Side-chain changes in an antibody against a dynein light chain

Target, a dynein light chain from Plagiorchiida (possibly a single domain): MPAPVLQKTDMSQDLTKEATKRIQELMDQLKDPQRVGLQLKQEFDKVHGRAWHCVVGRDFHSFISYEKGTFLDVACGDYNFILFKSGSA

Starting antibody Fv: VH: QVQLQESGPGLVKPSETLSVTCTVSGGSINSIDYYWGWIRQPPGKGLEWIGSIIVGVIEYYNPSLKSRVTISVDTSKNQFSLKLSSVTAADTAVYYCARLDKSLFSPDGPNGKKSLYHWGQGTLVTVSS VL: DIQMTQSPSTLSASVGDSVTITCRASQSISSRLAWYQQKPGKAPKLLIYKASNLDSGVPSRFSGSGSGTEFTLTISSLQPDDFATYYCQQLYSGLFTFGQGTKLEIK

Predicted complex (target, then binder):
Amino acid sequence: MPAPVLQKTDMSQDLTKEATKRIQELMDQLKDPQRVGLQLKQEFDKVHGRAWHCVVGRDFHSFISYEKGTFLDVACGDYNFILFKSGSA
Amino acid sequence: QVQLQESGPGLVKPSETLSVTCTVSGGSINSIDYYWGWIRQPPGKGLEWIGSIIVGVIEYYNPSLKSRVTISVDTSKNQFSLKLSSVTAADTAVYYCARLDKSLFSPDGPNGKKSLYHWGQGTLVTVSS
Amino acid sequence: DIQMTQSPSTLSASVGDSVTITCRASQSISSRLAWYQQKPGKAPKLLIYKASNLDSGVPSRFSGSGSGTEFTLTISSLQPDDFATYYCQQLYSGLFTFGQGTKLEIK
């Protein structure tokens, strides 16, 4: 798989490193972006508390309200992974 | 305004370790917003990407050099350094450091940012007996 | 990993000419390509990012196009200042490889 490229984030360096490394590992292992996105969200819910969301796809725009410090946008090949935690209103 | 300045040994003997340091002023290297890279250019030849980092996040290296190269960071001096081991004459080059703004990759584009890619001036390192 | 091949290696042209430089990727890189200009003894300067977007302050006679595996840099109405070496770089994989360069010489 192509090496992931960080496109945008407001996460801490440690959290960004964790998420980016995990996307790379899961993409290398599963090779299925749909399965990667699901597993990434589930792992983050378990480790970092609920509720995380992962959007994965090609050629999309997103406009998301998220909890401060939880947004990540990583490209791995043609797929963009958006990871974030829901904000409260 | 950010400025990047390479400093290196000028001359390195074969089989030794080449070390070049990039000193950054006008901005912190300890930031999620930037890739910090090393590029080299043998005299009269093209550019070769060596490696790049996001401090504390990502370290990527050219596969052809990966066994011999590391990039290290000293945040207290606002510096990052290239070390290349077991050098030969083929490693003679001008070594550049560079900063890439993450907005180059963002779907939103640069959003008014102007300094998307900065290069140092380069420093020649010659490998000779 | 991703190999970038430029053509031609050397190109001769006159002031006022229009020229096209091609960059080919060994696999699709979408539109994630940058173009650089380098003059002798100087560091490269970014011209174009994401295949077609001009960097701030770059003259409009420079233009980029392409996606996938084939990319072009076009310089219309060449000026004396445009005689330089041009490089493409892929930004699709984090292993940011360069093309080998195209030297644009005055005829």

The target site spans strand residues V5 to T9, D73, A75 and N80, helix residues Q13, T16, K17 and T20, and loop residues P2 to P4, M11, G77 and D78. Antibody residues are marked VH or VL and numbered sequentially along each chain; unmarked residues are the target's. All structures and binding effects here are predicted, not measured. Each variant is built on and compared with the reference, the best design so far.

Q: What does VL Y92V do in CDR-L3?

A: It is computed to be strongly unfavorable. The tyrosine rests against P2, G77 and D78 and hydrogen-bonds to the backbone and side chain of D78. With valine, the complex cannot be modelled reliably, so its contacts are unknown. Valine probably lacks the reach to bridge these loops.

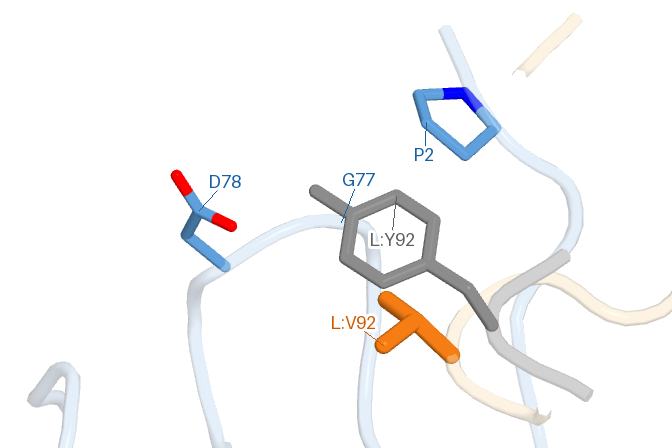
VL Y92V near target P2, G77 and D78, with the old side chain gray, the new one orange and target residues blue. Only one of the repeated predictions is pictured each time, with dashes for its possible hydrogen bonds; the discussion ignores those that don't recur across predictions.

Q: How does VH Y35F fare in CDR-H1?

A: This variant is expected to be a weaker binder. The tyrosine hydroxyl bonds to the backbone of L6, whereas phenylalanine only grazes V5. Contacts from VH I32 to T16, VH F105 to Q7 and VL R32 to N80 also disappear. The hydroxyl likely helps position the antibody on the strand.

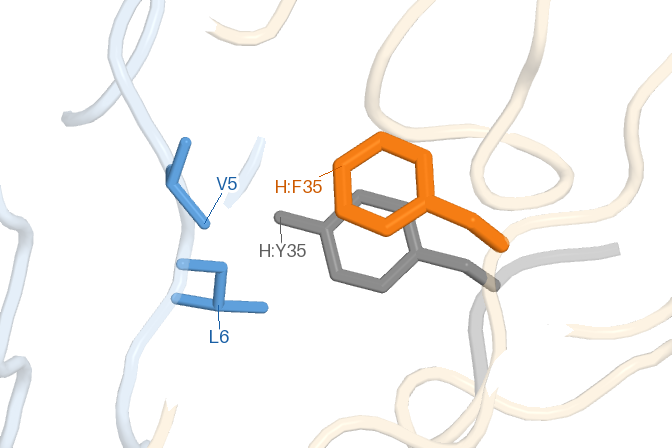
VH Y35F with target V5 and L6.

Q: What happens with VL Y92T?

A: A much weaker binder is expected, and again no dependable model of the complex emerges. Threonine has a hydroxyl but is about as short as valine. Both results suggest that spanning P2, G77 and D78 takes tyrosine's ring and reach.

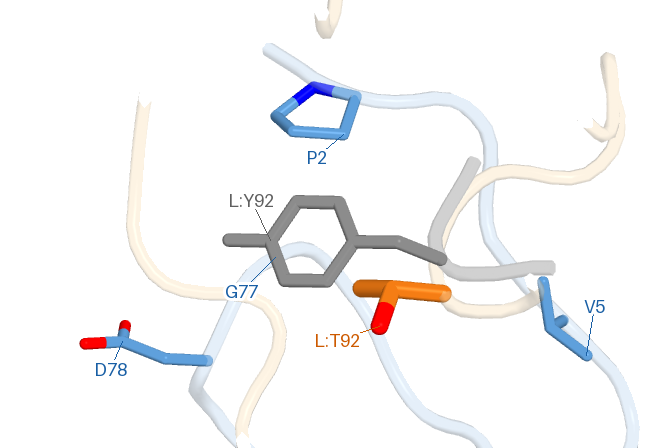
VL Y92T with target P2, V5, G77 and D78.

Q: What is the effect of VL S30Y in CDR-L1?

A: The change is computed to be highly unfavorable. Serine only brushes D78, while tyrosine presses against it. VL R32 trades its hydrogen bond to the G77 backbone for one to Q7, and VL Y92 picks up that backbone. The bulky ring may disturb its neighbors' fit despite adding contact.

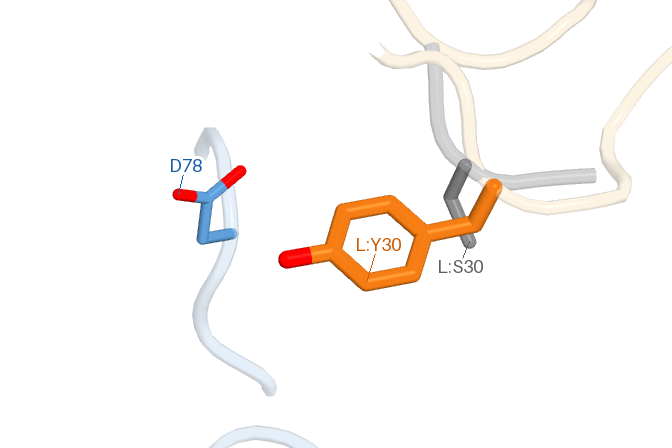
VL S30Y beside target D78.

Q: How does VH V57L in CDR-H2 compare?

A: It is expected to bind far more weakly. Valine sits against the helix at Q13, T16 and K17, and the leucine variant yields no trustworthy arrangement. A longer side chain may not fit so close to the helix.

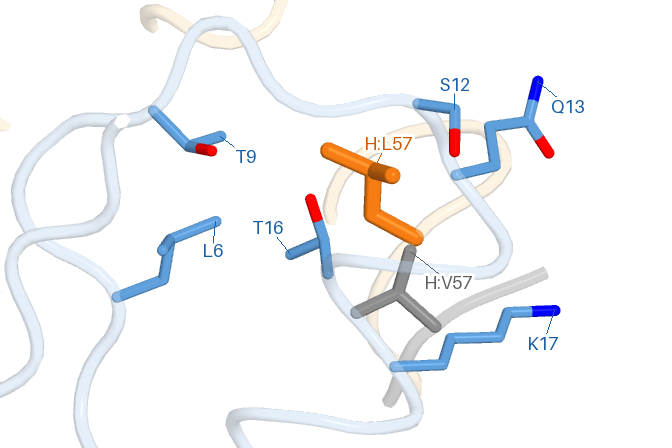
VH V57L near target Q13, T16 and K17.

Q: What follows from VH F105L in CDR-H3?

A: The change is computed to be favorable, and this variant becomes the reference. Phenylalanine lies against V5 and Q7. Leucine keeps the V5 contact, and its backbone hydrogen-bonds to Q7, although VL R32 loses its bond to N80. A smaller hydrophobic group may settle better against the strand.

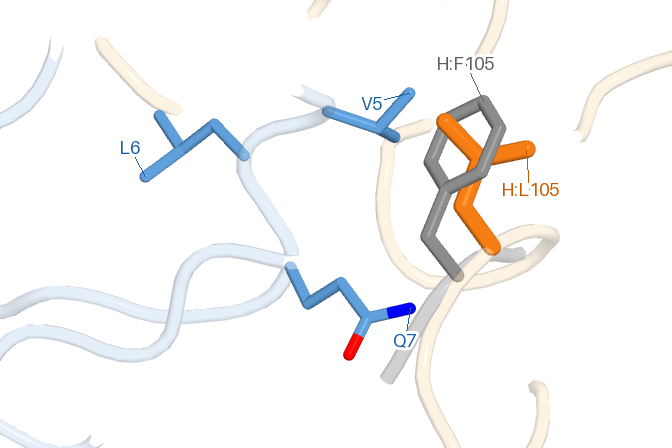
VH F105L with target V5, L6 and Q7.

Q: What about VH L105I?

A: Isoleucine is computed to be unfavorable, so leucine stays. Both touch V5 and make the backbone bond to Q7, leaving the difference unexplained by contacts. Branching next to the backbone may suit this loop less well.

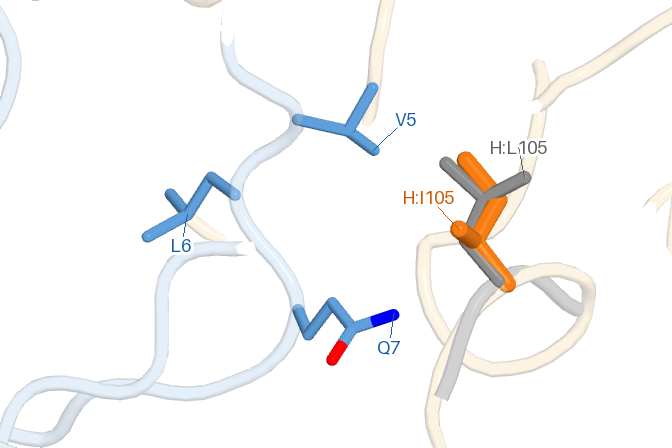
VH L105I with target V5, L6 and Q7.

Q: What does VL L91F do in CDR-L3?

A: Its computed effect is about neutral, and the reference stands. Either side chain only skims V5, while VL S93 loses its hydrogen bond to the A3 backbone. The ring seems to find no additional target surface.

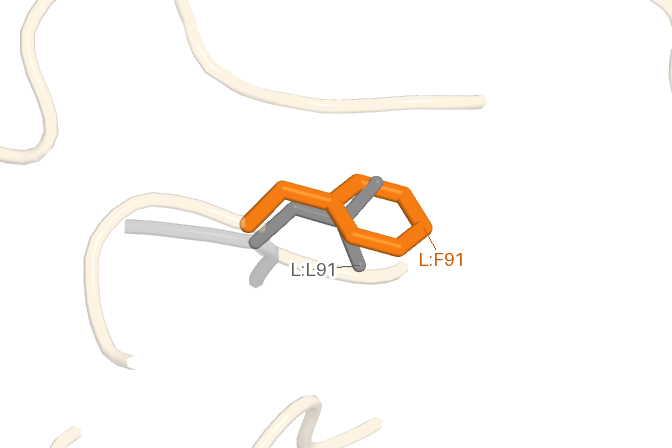
VL L91F, with no target residue near enough to be drawn.

Q: How does VH I58L fare in CDR-H2?

A: A stronger binder is expected, and the change joins VH F105L in the reference. Isoleucine leans on T20, whereas leucine hardly reaches it, and VH I32 loses contact with L6. These losses do not explain the gain; leucine may simply suit the loop's shape better.

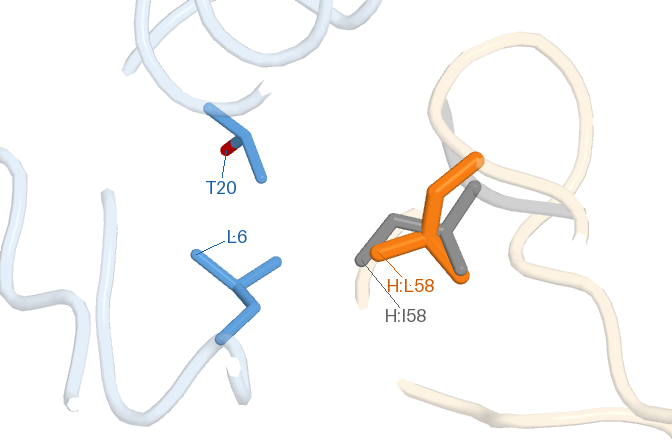
VH I58L with target L6 and T20.

Q: What does VH L105I do alongside VH L58?

A: It is again expected to give a weaker binder and is not kept. The V5 contact and Q7 backbone bond persist, and VL R32 even regains its bond to N80. The repeated result points to side-chain shape as the likely cause.

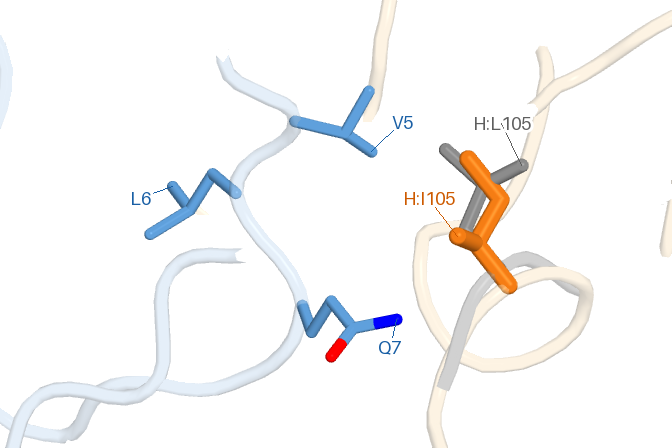
VH L105I beside target V5, L6 and Q7.

Q: What comes of VL L91R?

A: Predicted binding is essentially unchanged, so leucine remains. Arginine, like leucine, is at the fringe of V5. Contacts form from VH K102 to K8 and VL R32 to N80, while hydrogen bonds from VH L105 to Q7 and VL S93 to A3 vanish. Accepting both a ring and a charge, this position appears peripheral.

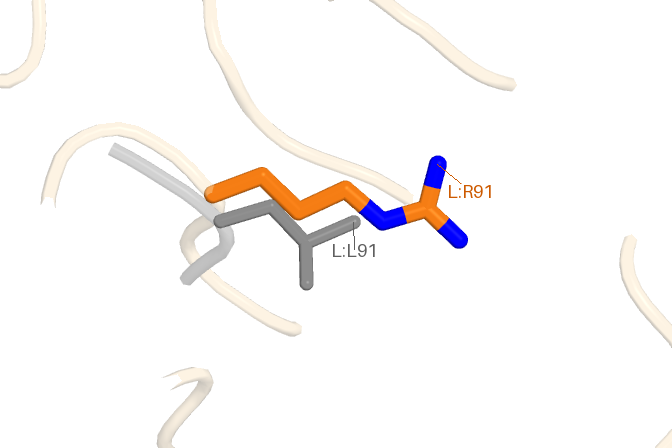
VL L91R, with no target residue within drawing range.

Q: What is the result of VH Y60W in CDR-H2?

A: Tryptophan is computed to be unfavorable. Like tyrosine, it covers A3 and P4 and hydrogen-bonds to the P4 backbone. It also reaches Q24, but VL S93 loses contact with P2. The larger ring may shift the target's N-terminal segment out of its best fit.

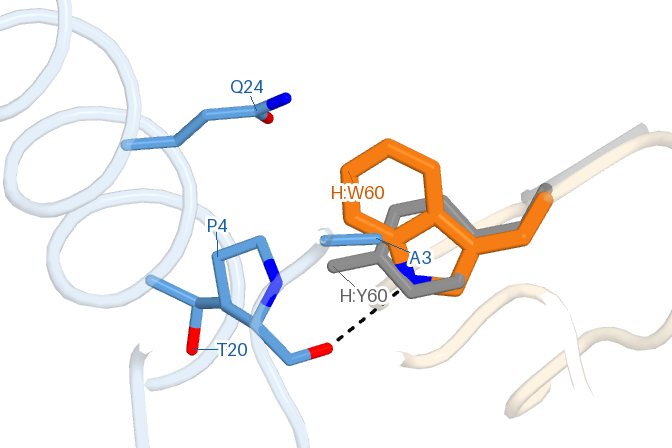
VH Y60W with target A3, P4, T20 and Q24.

Q: How does VH K102G in CDR-H3 compare?

A: This variant is expected to bind about as well as the reference and is not carried forward. Lysine lies along L6 and Q7, while glycine keeps only a faint contact with Q7. Lysine's packing may be offset by the cost of placing its charge near K8.

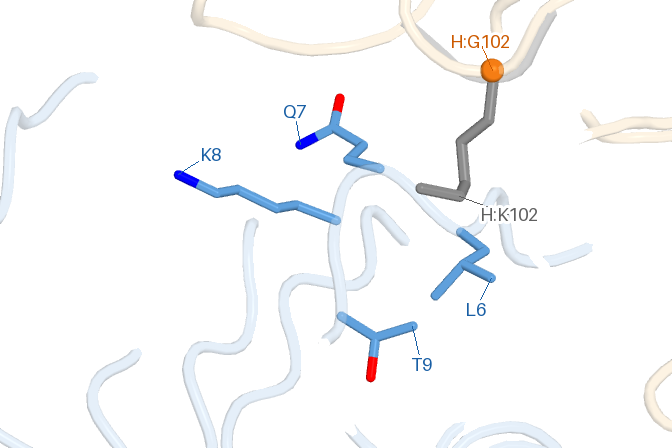
VH K102G beside target L6, Q7, K8 and T9.

Q: What happens with VL S30N?

A: The change is computed to make little difference, and serine stays. Asparagine turns a marginal contact with D78 into a hydrogen bond, but VL R32 loses its bond to the G77 backbone. The two may cancel, with asparagine small enough to avoid the penalty computed for tyrosine.

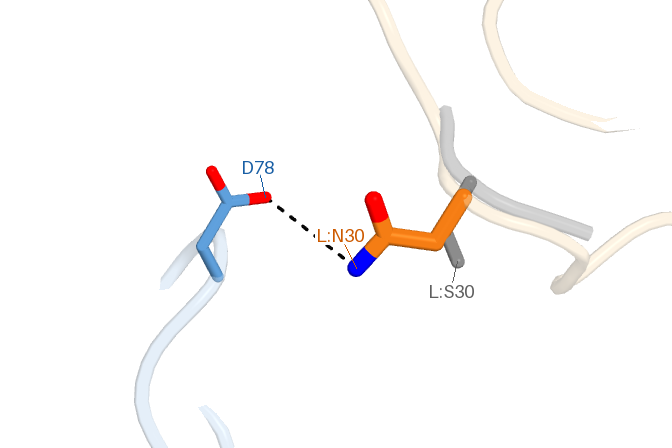
VL S30N beside target D78.

Q: What is the effect of VH K102M?

A: Methionine is computed to be favorable and enters the reference. It keeps lysine's contacts with L6 and Q7 and adds K8. VL R32 recovers its bond to N80, while VH L105 loses its backbone bond to Q7. Glycine removes both charge and packing; methionine plausibly gains by removing only the charge.

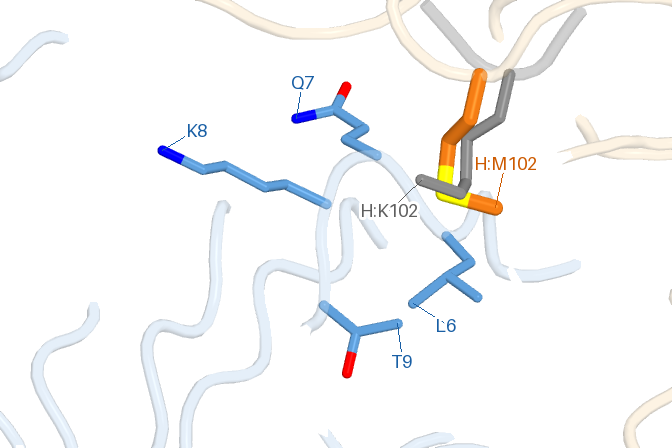
VH K102M with target L6, Q7, K8 and T9.

Q: What does VH G56P do in CDR-H2?

A: A far weaker binder is expected, so glycine stays. Glycine lightly touches Q13 and K17, while proline sits against Q13. VH L58 gains contact with T20, but VH V57 loses T16 and VH Y60 no longer rests against P4. Proline's restricted backbone probably reshapes the loop.

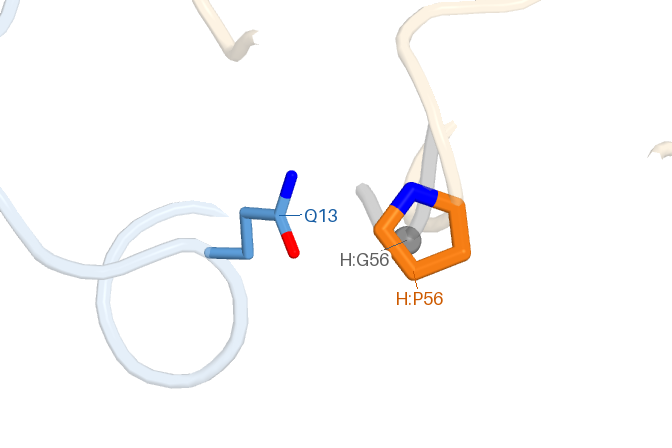
VH G56P beside target Q13.

The best design combines VH I58L, VH K102M and VH F105L and is expected to be a much stronger binder than the start, with a confidently modelled interface.

Its sequence: VH: QVQLQESGPGLVKPSETLSVTCTVSGGSINSIDYYWGWIRQPPGKGLEWIGSIIVGVLEYYNPSLKSRVTISVDTSKNQFSLKLSSVTAADTAVYYCARLDMSLLSPDGPNGKKSLYHWGQGTLVTVSS VL: DIQMTQSPSTLSASVGDSVTITCRASQSISSRLAWYQQKPGKAPKLLIYKASNLDSGVPSRFSGSGSGTEFTLTISSLQPDDFATYYCQQLYSGLFTFGQGTKLEIK

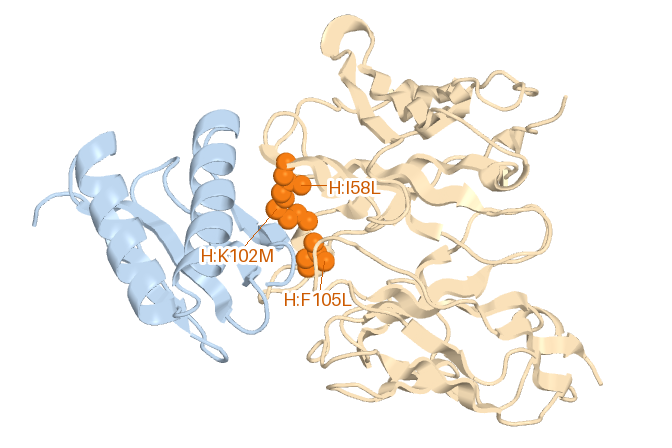
The whole final complex, with the target pale blue, the antibody pale orange and side chains that differ from the start as orange spheres.

The predictions favor tyrosine at VL 92 to bridge P2 and the G77–D78 loop, at VH 35 to bond with the L6 backbone, and at VH 60 to cover A3 and P4. Along the V5–K8 strand they favor uncharged, aliphatic side chains: methionine at VH 102 and leucine at VH 105. Facing the helix, they favor flexible glycine at VH 56, compact valine at VH 57 and leucine at VH 58. The final model also includes a salt bridge from VH D108 to K8 and a hydrogen bond from VH N30 to Q13, though neither antibody residue is varied here.

VL 91 appears tolerant, and VL 30 accepts small polar residues. The predictions argue against short side chains at VL 92, losing the VH 35 hydroxyl, extra bulk at VL 30, VH 57 or VH 60, proline at VH 56 and isoleucine at VH 105. On this surface, they appear to reward a well-fitted shape more than added contact.